Target, phosphoribosylformylglycinamidine synthase subunit PurQ: MSQPVKVLVLRTAGTNCDQETVFAFHKLGAQVDLVHINRLFKKEVALSDYHILAIPGGFSYGDDIEAGRILGNELRIRLGKDIAQFIKDRKLIIGICNGFQILAKAGILPGSLNAEAESSFDQTVTLMNNDSGKFEDRWIHLKVERNDSPWTKGLREIIYLPVAHGEGKFVPQNEEILKKLKNNKQIAFRYSQSSGNSPRYPDNPNGSWEHIAGITDKTGRVLGLMPHPERHFLFIQHPSWTRQPKNGEFGDGAKIFENGIRYVKEKLL

Starting design, a 68-residue minibinder: MSLRQIRRQFQAVMEMFDKFLKDFAESDGSERELDELKEDFQFIMRMHRNAMKKLREAIENGDLDDFR

Predicted complex (target, then binder):
């Protein structure tokens, strides 16, 4: 009998994003635990027991840690070695929306930009307030720039996902960081028009530099993105689903989760 | 690096300082939150120093026509 794919989803405050992320992995046959980060800090749960770490959106700066708020510097300081080992063990990490913000703050994304992997994390990118000054709640097109990561294999060239954020503007610390991201092929998704052409607001909803909507680390196994694949997991979540030809049960976000599970089954189990 | 790109970097630095001040005002004062704010400030200062370096290089190279 095959071992189950084990997913740890970190509990987050303020939204149902953590439950939607649990649903996505569970629907695809994974064993999913929804875990408050304090249980990892207190070693009541061991990250090493899992194959996938998922950090959903749903907390804001200043919220009570008892509600599941996660700070990027705490994650780095208290779990950095465990996370570095998790990545070294060829396991998968995904951060969605606020989860991407946390991974960026911790320096886990984009990770080391050198040719060699390093055990320490330094912050080199940030997610800033949207250029509009508004919370952006809309559906956008993404051009898939990297199709060889464990997360992105076989995605359509253009996918359609919702965003819901006030701080989604991707900004590298400097131009050298941006250059290294391009050279290392760590840009996974860019905001685009439906055609794949270069977007303007609102197709780039936040002003992200070079329209970057999601990145990987050098391994491709750590993915962060601002759009919500868990909210276009089912076809019926599409805002115009009654006007779309039904091509199956699943929406554009489902393949990302399926790819993660498939990778674990094929490469780790 | 063009002067327009340097100007964009300074604008980003100023926007991050504005956010930093709001976050500081809204902080619960706990050590965990103050440590996060300190690292935010350090990131902003690194970005500012890089922007200043690029401006100084542009001045030294005589690339100031856009300011005249």
């Amino acid at each position: 009998m095959s071992q189950p794919v084990k997913v740890l989803v970190l509990r987050t405050a303020g939204t149902n994003c953590d439950q939607e992320t649990v649903f996505a992995f569970h629907k695809l046959g994974a064993q999913v635990d929804l875990v408050h980060i304090n249980r990892l800090f207190k070693k009541e749960v061991a990250l090493s027991d899992y194959h996938i770490l998922a950090i959903p959106g749903g907390f804001s700066y200043g919220d009570d840690i008892e509600a599941g708020r996660i700070l990027g510097n705490e994650l780095r300081i208290r779990l950095g070695k465990d996370i570095a080992q998790f990545i070294k063990d060829r396991k998968l990490i995904i951060g969605i929306c606020n989860g991407f913000q946390i991974l960026a703050k911790a320096g886990i994304l984009p990770g080391s930009l050198n040719a060699e992997a390093e055990s320490s994390f330094d912050q080199t990118v940030t997610l800033m307030n949207n250029d509009s000054g508004k919370f952006e709640d809309r559906w956008i097109h993404l051009k898939v720039e990297r199709n060889d990561s464990p997360w992105t294999k076989g995605l359509r060239e253009i996918i359609y996902l919702p965003v819901a954020h006030g701080e989604g503007k991707f900004v590298p610390q400097n131009e050298e960081i941006l250059k290294k991201l391009k050279n290392n092929k760590q840009i996974a998704f860019r905001y685009s028009q439906s055609s794949g052409n270069s977007p303007r607001y609102p197709d780039n909803p936040n002003g992200s530099w070079e329209h970057i909507a999601g990145i990987t680390d050098k391994t491709g196994r750590v993915l962060g993105l601002m759009p919500h694949p868990e909210r276009h997991f089912l076809f019926i979540q599409h805002p115009s689903w009654t006007r779309q030809p039904k091509n199956g049960e699943f929406g554009d976000g489902a393949k990302i989760f399926e790819n993660g599970i498939r990778y674990v089954k094929e490469k780790l189990l | 690096m063009s002067l327009r790109q340097i100007r964009r970097q300074f604008q980003a630095v100023m926007e991050m300082f504005d956010k930093f001040l709001k976050d500081f005002a809204e902080s619960d004062g706990s050590e965990r939150e103050l440590d996060e704010l300190k690292e935010d400030f350090q990131f902003i200062m690194r970005m500012h120093r890089n922007a200043m370096k690029k401006l100084r290089e542009a001045i030294e190279n005589g690339d100031l026509d856009d300011f005249r």

The site had a charged helical side, including target Arg69, Glu74 and Lys105, and a stretch of strands and loops around target Val125, Met128, Gln173 and Trp209. On binder helix 1, Ala12, Glu15 and Met16 lay against target Met128, and Arg8 against target Trp209. On binder helix 2, Arg32, Glu33, Glu36, Glu39 and Asp40 faced the charged side, while Phe43 rested on target Gln123 through Thr126 and Gln173. Every structure and binding outcome here was computed, not measured.

The first design carried E36D and D40T, and predicted binding was weaker than at the start. The shorter Asp36 kept the salt bridge to target Lys105 and added one to Arg69, but lost Glu36's packing against target Leu71, Asn73 and Lys105. Thr40 offered target Lys105 a hydrogen bond in place of a salt bridge. Either mutation could have been responsible, and neither was kept.

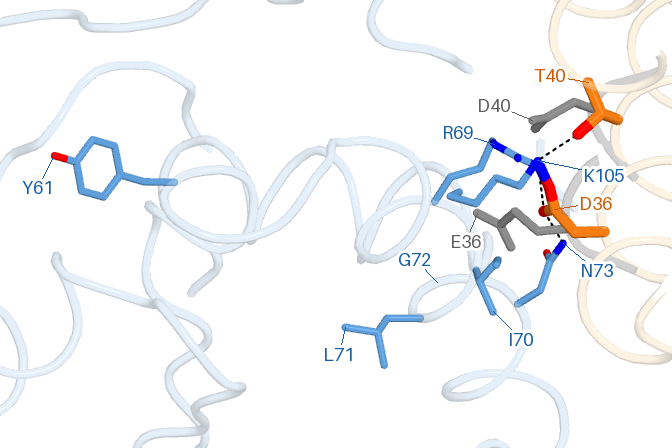
E36D and D40T near target Tyr61, Arg69, Ile70, Leu71, Gly72, Asn73 and Lys105, with old side chains gray, new ones orange and target residues blue. In every panel, a dashed line is a polar contact in that particular model; a bond that most other predictions lack is treated as absent in the text.

K19Y with R32E gave a predicted loss. Binder Lys19 had paired with target Glu167, and binder Arg32 with target Glu74. The variant could not be placed reliably, so repulsion between the new glutamate and target Glu74 was only a possible explanation.

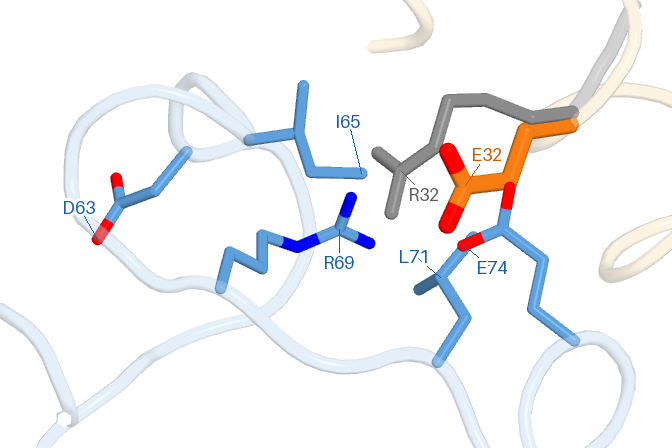
R32E laid onto the earlier design's pose, with target Asp63, Ile65, Arg69, Leu71 and Glu74.

R8L and D23Q together made predicted binding far weaker. Arg8 had leaned on target Trp209 and Asp23 on target Tyr61, so two separate contacts of helix 1 were altered at once. No dependable structure emerged to show what the replacements did.

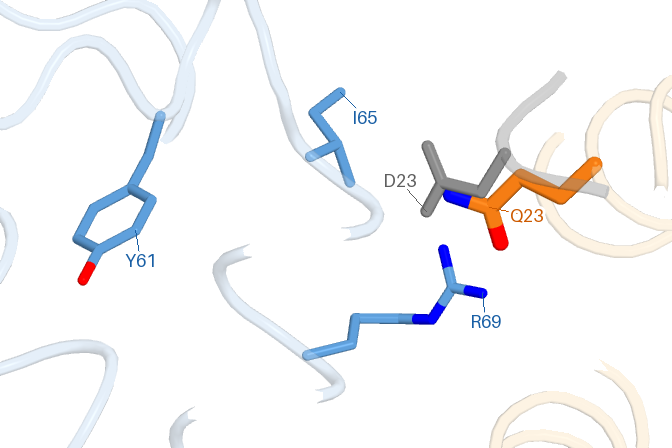
D23Q with target Tyr61, Ile65 and Arg69.

For F43M with R46F, the predicted loss was large. The Phe43 ring had touched five target residues, and Arg46 had hydrogen-bonded to the backbone of target Gln123. Methionine lacks that flat face and phenylalanine's side chain cannot make that bond, although the uncertain binding geometry left both explanations untested.

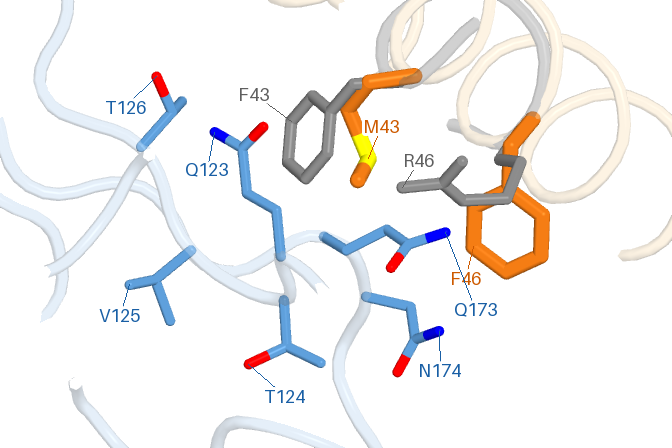
F43M and R46F laid onto the earlier design's pose, with target Gln123 through Thr126, Gln173 and Asn174.

The next design combined Q5K and E36A, and predicted binding was stronger. Gln5 had made no steady contact, and Lys5 only grazed target Glu175. Ala36 gave up the glutamate's salt bridge and hydrogen bond, just brushing target Arg69 and Asn73. Meanwhile binder Asp23 gained a salt bridge to target Arg69, and binder Lys19 lost its pairing with target Glu167. A small residue at 36 may have let the helices settle differently, but neither mutation was tested alone. This became the best design so far.

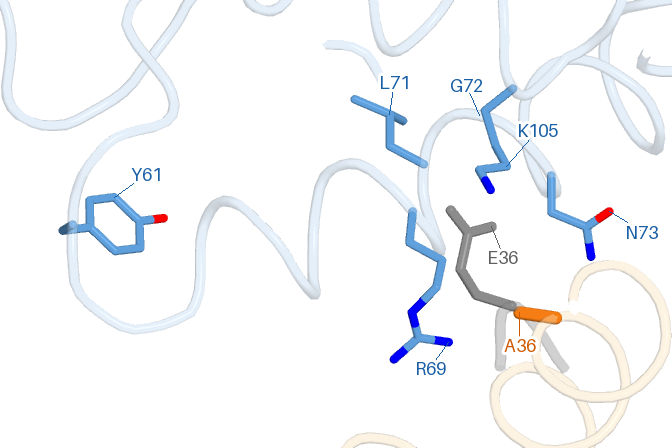
E36A with target Tyr61, Arg69, Leu71, Gly72, Asn73 and Lys105.

Adding A12L and R46H to that design left predicted binding much weaker. Ala12 had sat against target Met128, while Arg46 had reached target Gln173 and the Gln123 backbone. Leucine might have been too bulky at 12, but the modelled complex was too uncertain to show this, and both mutations were dropped.

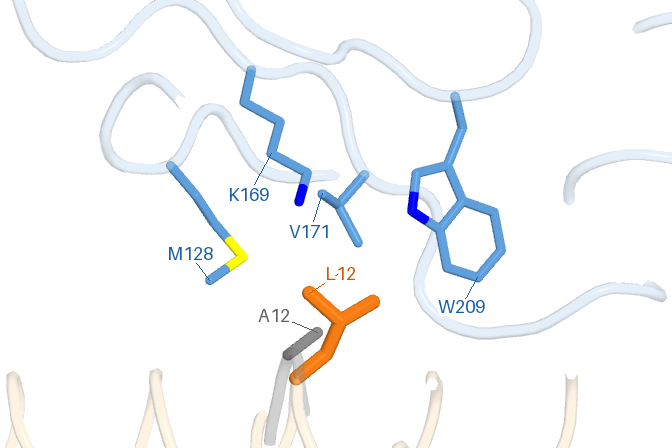
A12L with target Met128, Lys169, Val171 and Trp209.

E39S with R46S produced a predicted gain. Position 39 exchanged a salt bridge to target Arg76 for a hydrogen bond to target Lys105. Ser46 lost the arginine's bond to target Gln123 and scarcely reached target Gln173. Binder Phe43 added a backbone hydrogen bond with target Gln173, and binder Glu33 came against target Ile70, suggesting that shorter side chains let helix 2 sit closer. Both serines were carried forward.

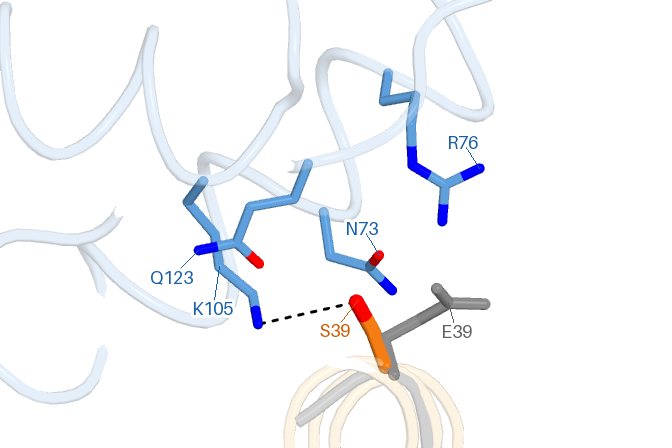
E39S with target Asn73, Arg76, Lys105 and Gln123.

K19Q left predicted binding about the same. Lys19 had been near target Arg69, a like charge, whereas Gln19 lightly touched target Asn129. Any relief of repulsion may have been offset as binder Glu33 and Asp40 lost packing against target Ile70 and Arg69, respectively. Lysine stayed.

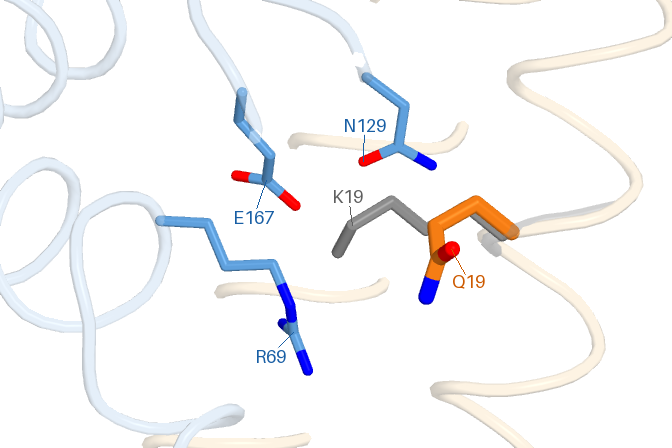
K19Q with target Arg69, Asn129 and Glu167.

With M16A and D23N, predicted binding was weaker than for the best design so far. Ala16 retained little of the methionine's contact with target Met128, and binder Ala12 lost its packing there too. Asn23 lay against target Glu66 and Arg69, avoiding the aspartate's like-charge encounter with the first but forfeiting its salt bridge to the second. The lost hydrophobic contact, the lost charge pair or both could have mattered.

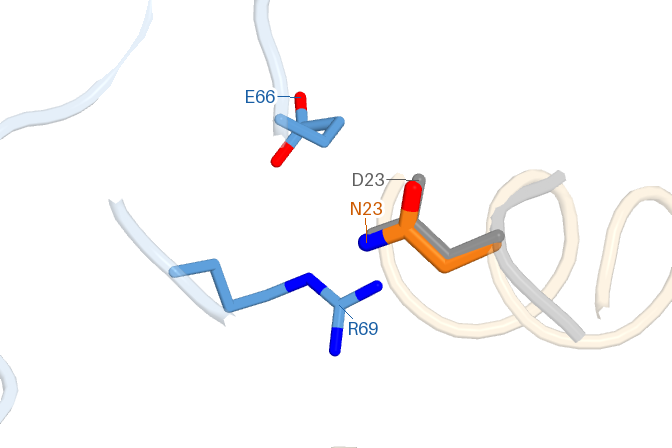
D23N with target Glu66 and Arg69.

D35S alone strengthened predicted binding. Asp35 had only skimmed target Asn73 and Ile77, while Ser35 formed a hydrogen bond to that asparagine. A small hydroxyl plausibly suited the neutral amide, and it costs less to remove from water than a carboxylate. The mutation joined the best design so far.

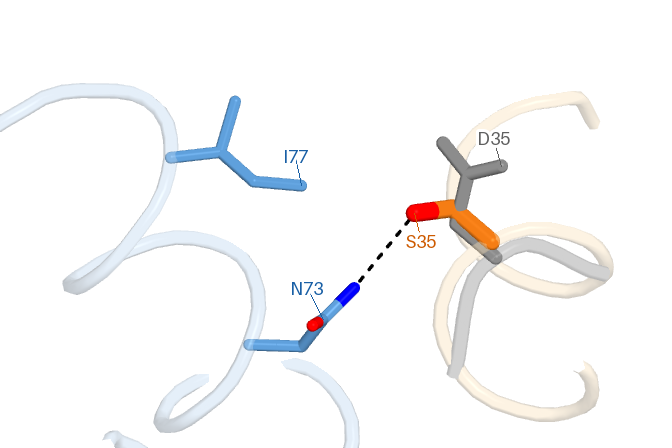
D35S with target Asn73 and Ile77.

The reversion S46R made no appreciable difference to predicted binding. Ser46 had by then been hydrogen-bonding to target Gln173. Arginine packed against that residue and regained the bond to the target Gln123 backbone, while binder Phe43 lost its backbone hydrogen bond. This even trade suggested that E39S had mattered more in the earlier serine pair. Ser46 was retained.

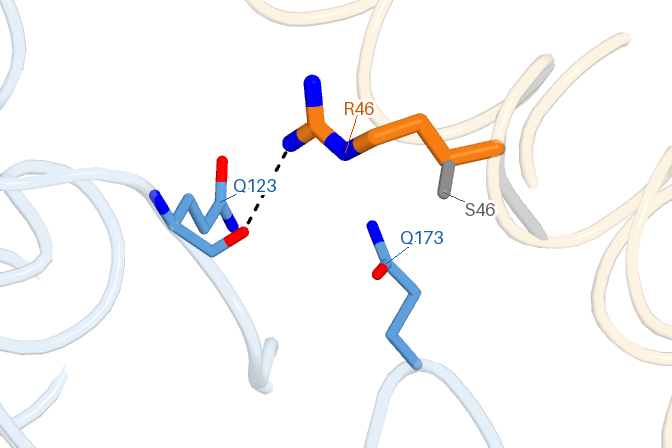
S46R with target Gln123 and Gln173.

E15D and F43W brought a large predicted loss. Asp15 kept only a trace of the glutamate's packing against target Met128. Trp43 preserved all of the phenylalanine's contacts, adding target Pro172 and a hydrogen bond to the target Gln123 backbone. The contacts did not explain a loss this large, though a strained fit of the bigger ring was possible.

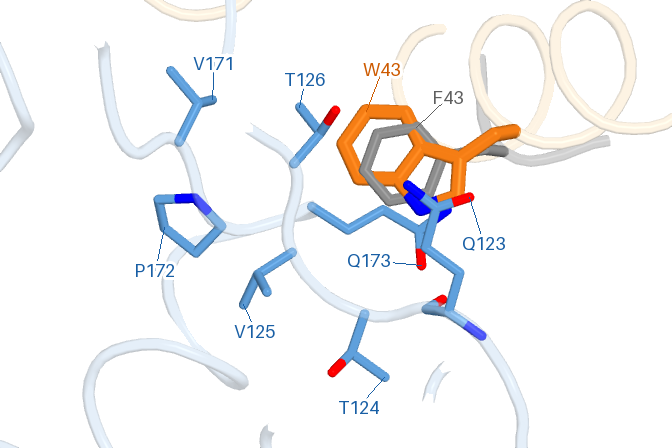
F43W with target Gln123 through Thr126, Val171, Pro172 and Gln173.

After K38R, predicted binding was essentially unchanged. Neither side chain made a lasting contact with the target, and the positive charge was conserved, so the interface probably had little to respond to. Lys38 remained.

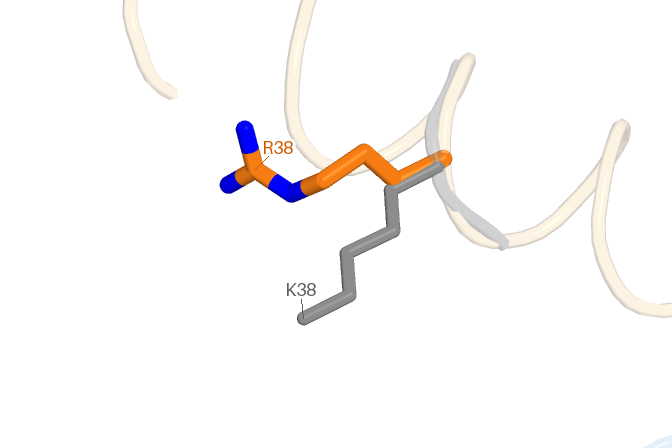
K38R, with no target residue close enough to be drawn.

Predicted binding with E33F and M47V was far weaker. Phe33 lay against target Ile70 but gave up the salt bridge to target Arg69. Val47 still touched target Gln173, as methionine had, yet binder Phe43 lost its backbone hydrogen bond there, and binder Lys54 lost a salt bridge to target Glu176. The missing charge, or a beta-branched valine unsettling the helix, could have contributed.

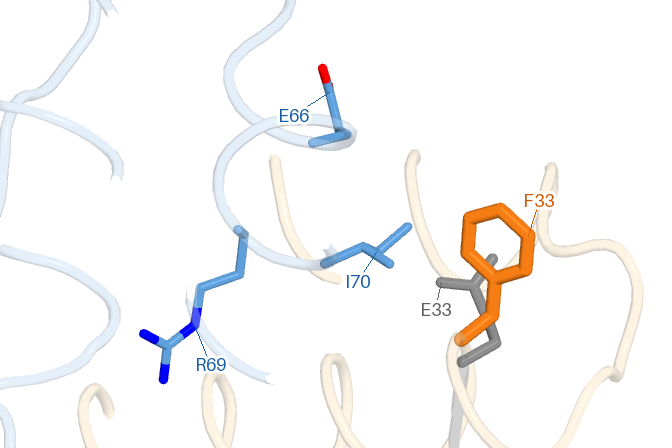
E33F with target Glu66, Arg69 and Ile70.

R8V on its own gave a predicted loss. Valine still met target Trp209 but could not replace the arginine's salt bridge to target Glu175. Hydrophobic contact alone seemed insufficient here, which was also consistent with the earlier design containing R8L.

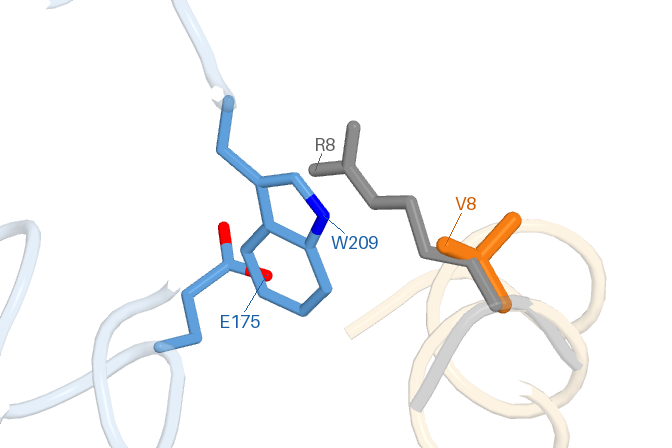
R8V with target Glu175 and Trp209.

The best design overall carried Q5K, D35S, E36A, E39S and R46S, with far stronger predicted binding than the start and a confidently modelled interface.

Final sequence: MSLRKIRRQFQAVMEMFDKFLKDFAESDGSERELSALKSDFQFIMSMHRNAMKKLREAIENGDLDDFR

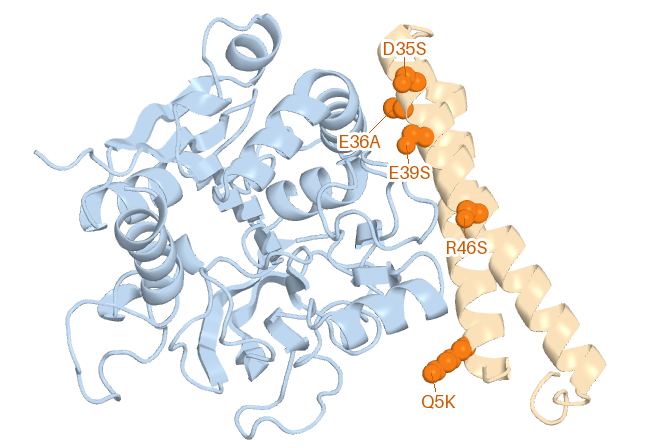
The whole final complex, with the target pale blue, the binder pale orange and side chains that differ from the start as orange spheres.

Taken together, the predictions favored small, neutral side chains where helix 2 passed target Ile70, Asn73 and Lys105: hydrogen-bonding serines at binder positions 35 and 39, and alanine at 36. Only Ser35 was shown to help on its own. Around them, the best design kept acids at 23, 33 and 40, paired with target Arg69, with Asp40 also reaching target Lys105. Binder Phe43 supplied the broadest packing, and binder Ala12, Glu15 and Met16 covered target Met128. Position 8 favored arginine, which engaged both target Glu175 and Trp209. There was latitude for glutamine at binder position 19 and for arginine at 38 and 46.

The predictions disfavored valine at 8. With less certainty, because the mutations came in pairs, they also argued against replacing binder Phe43, enlarging Ala12, shortening Glu15, Met16 or Met47, reversing the charge of Arg32, or removing the acids at 23, 33 and 40.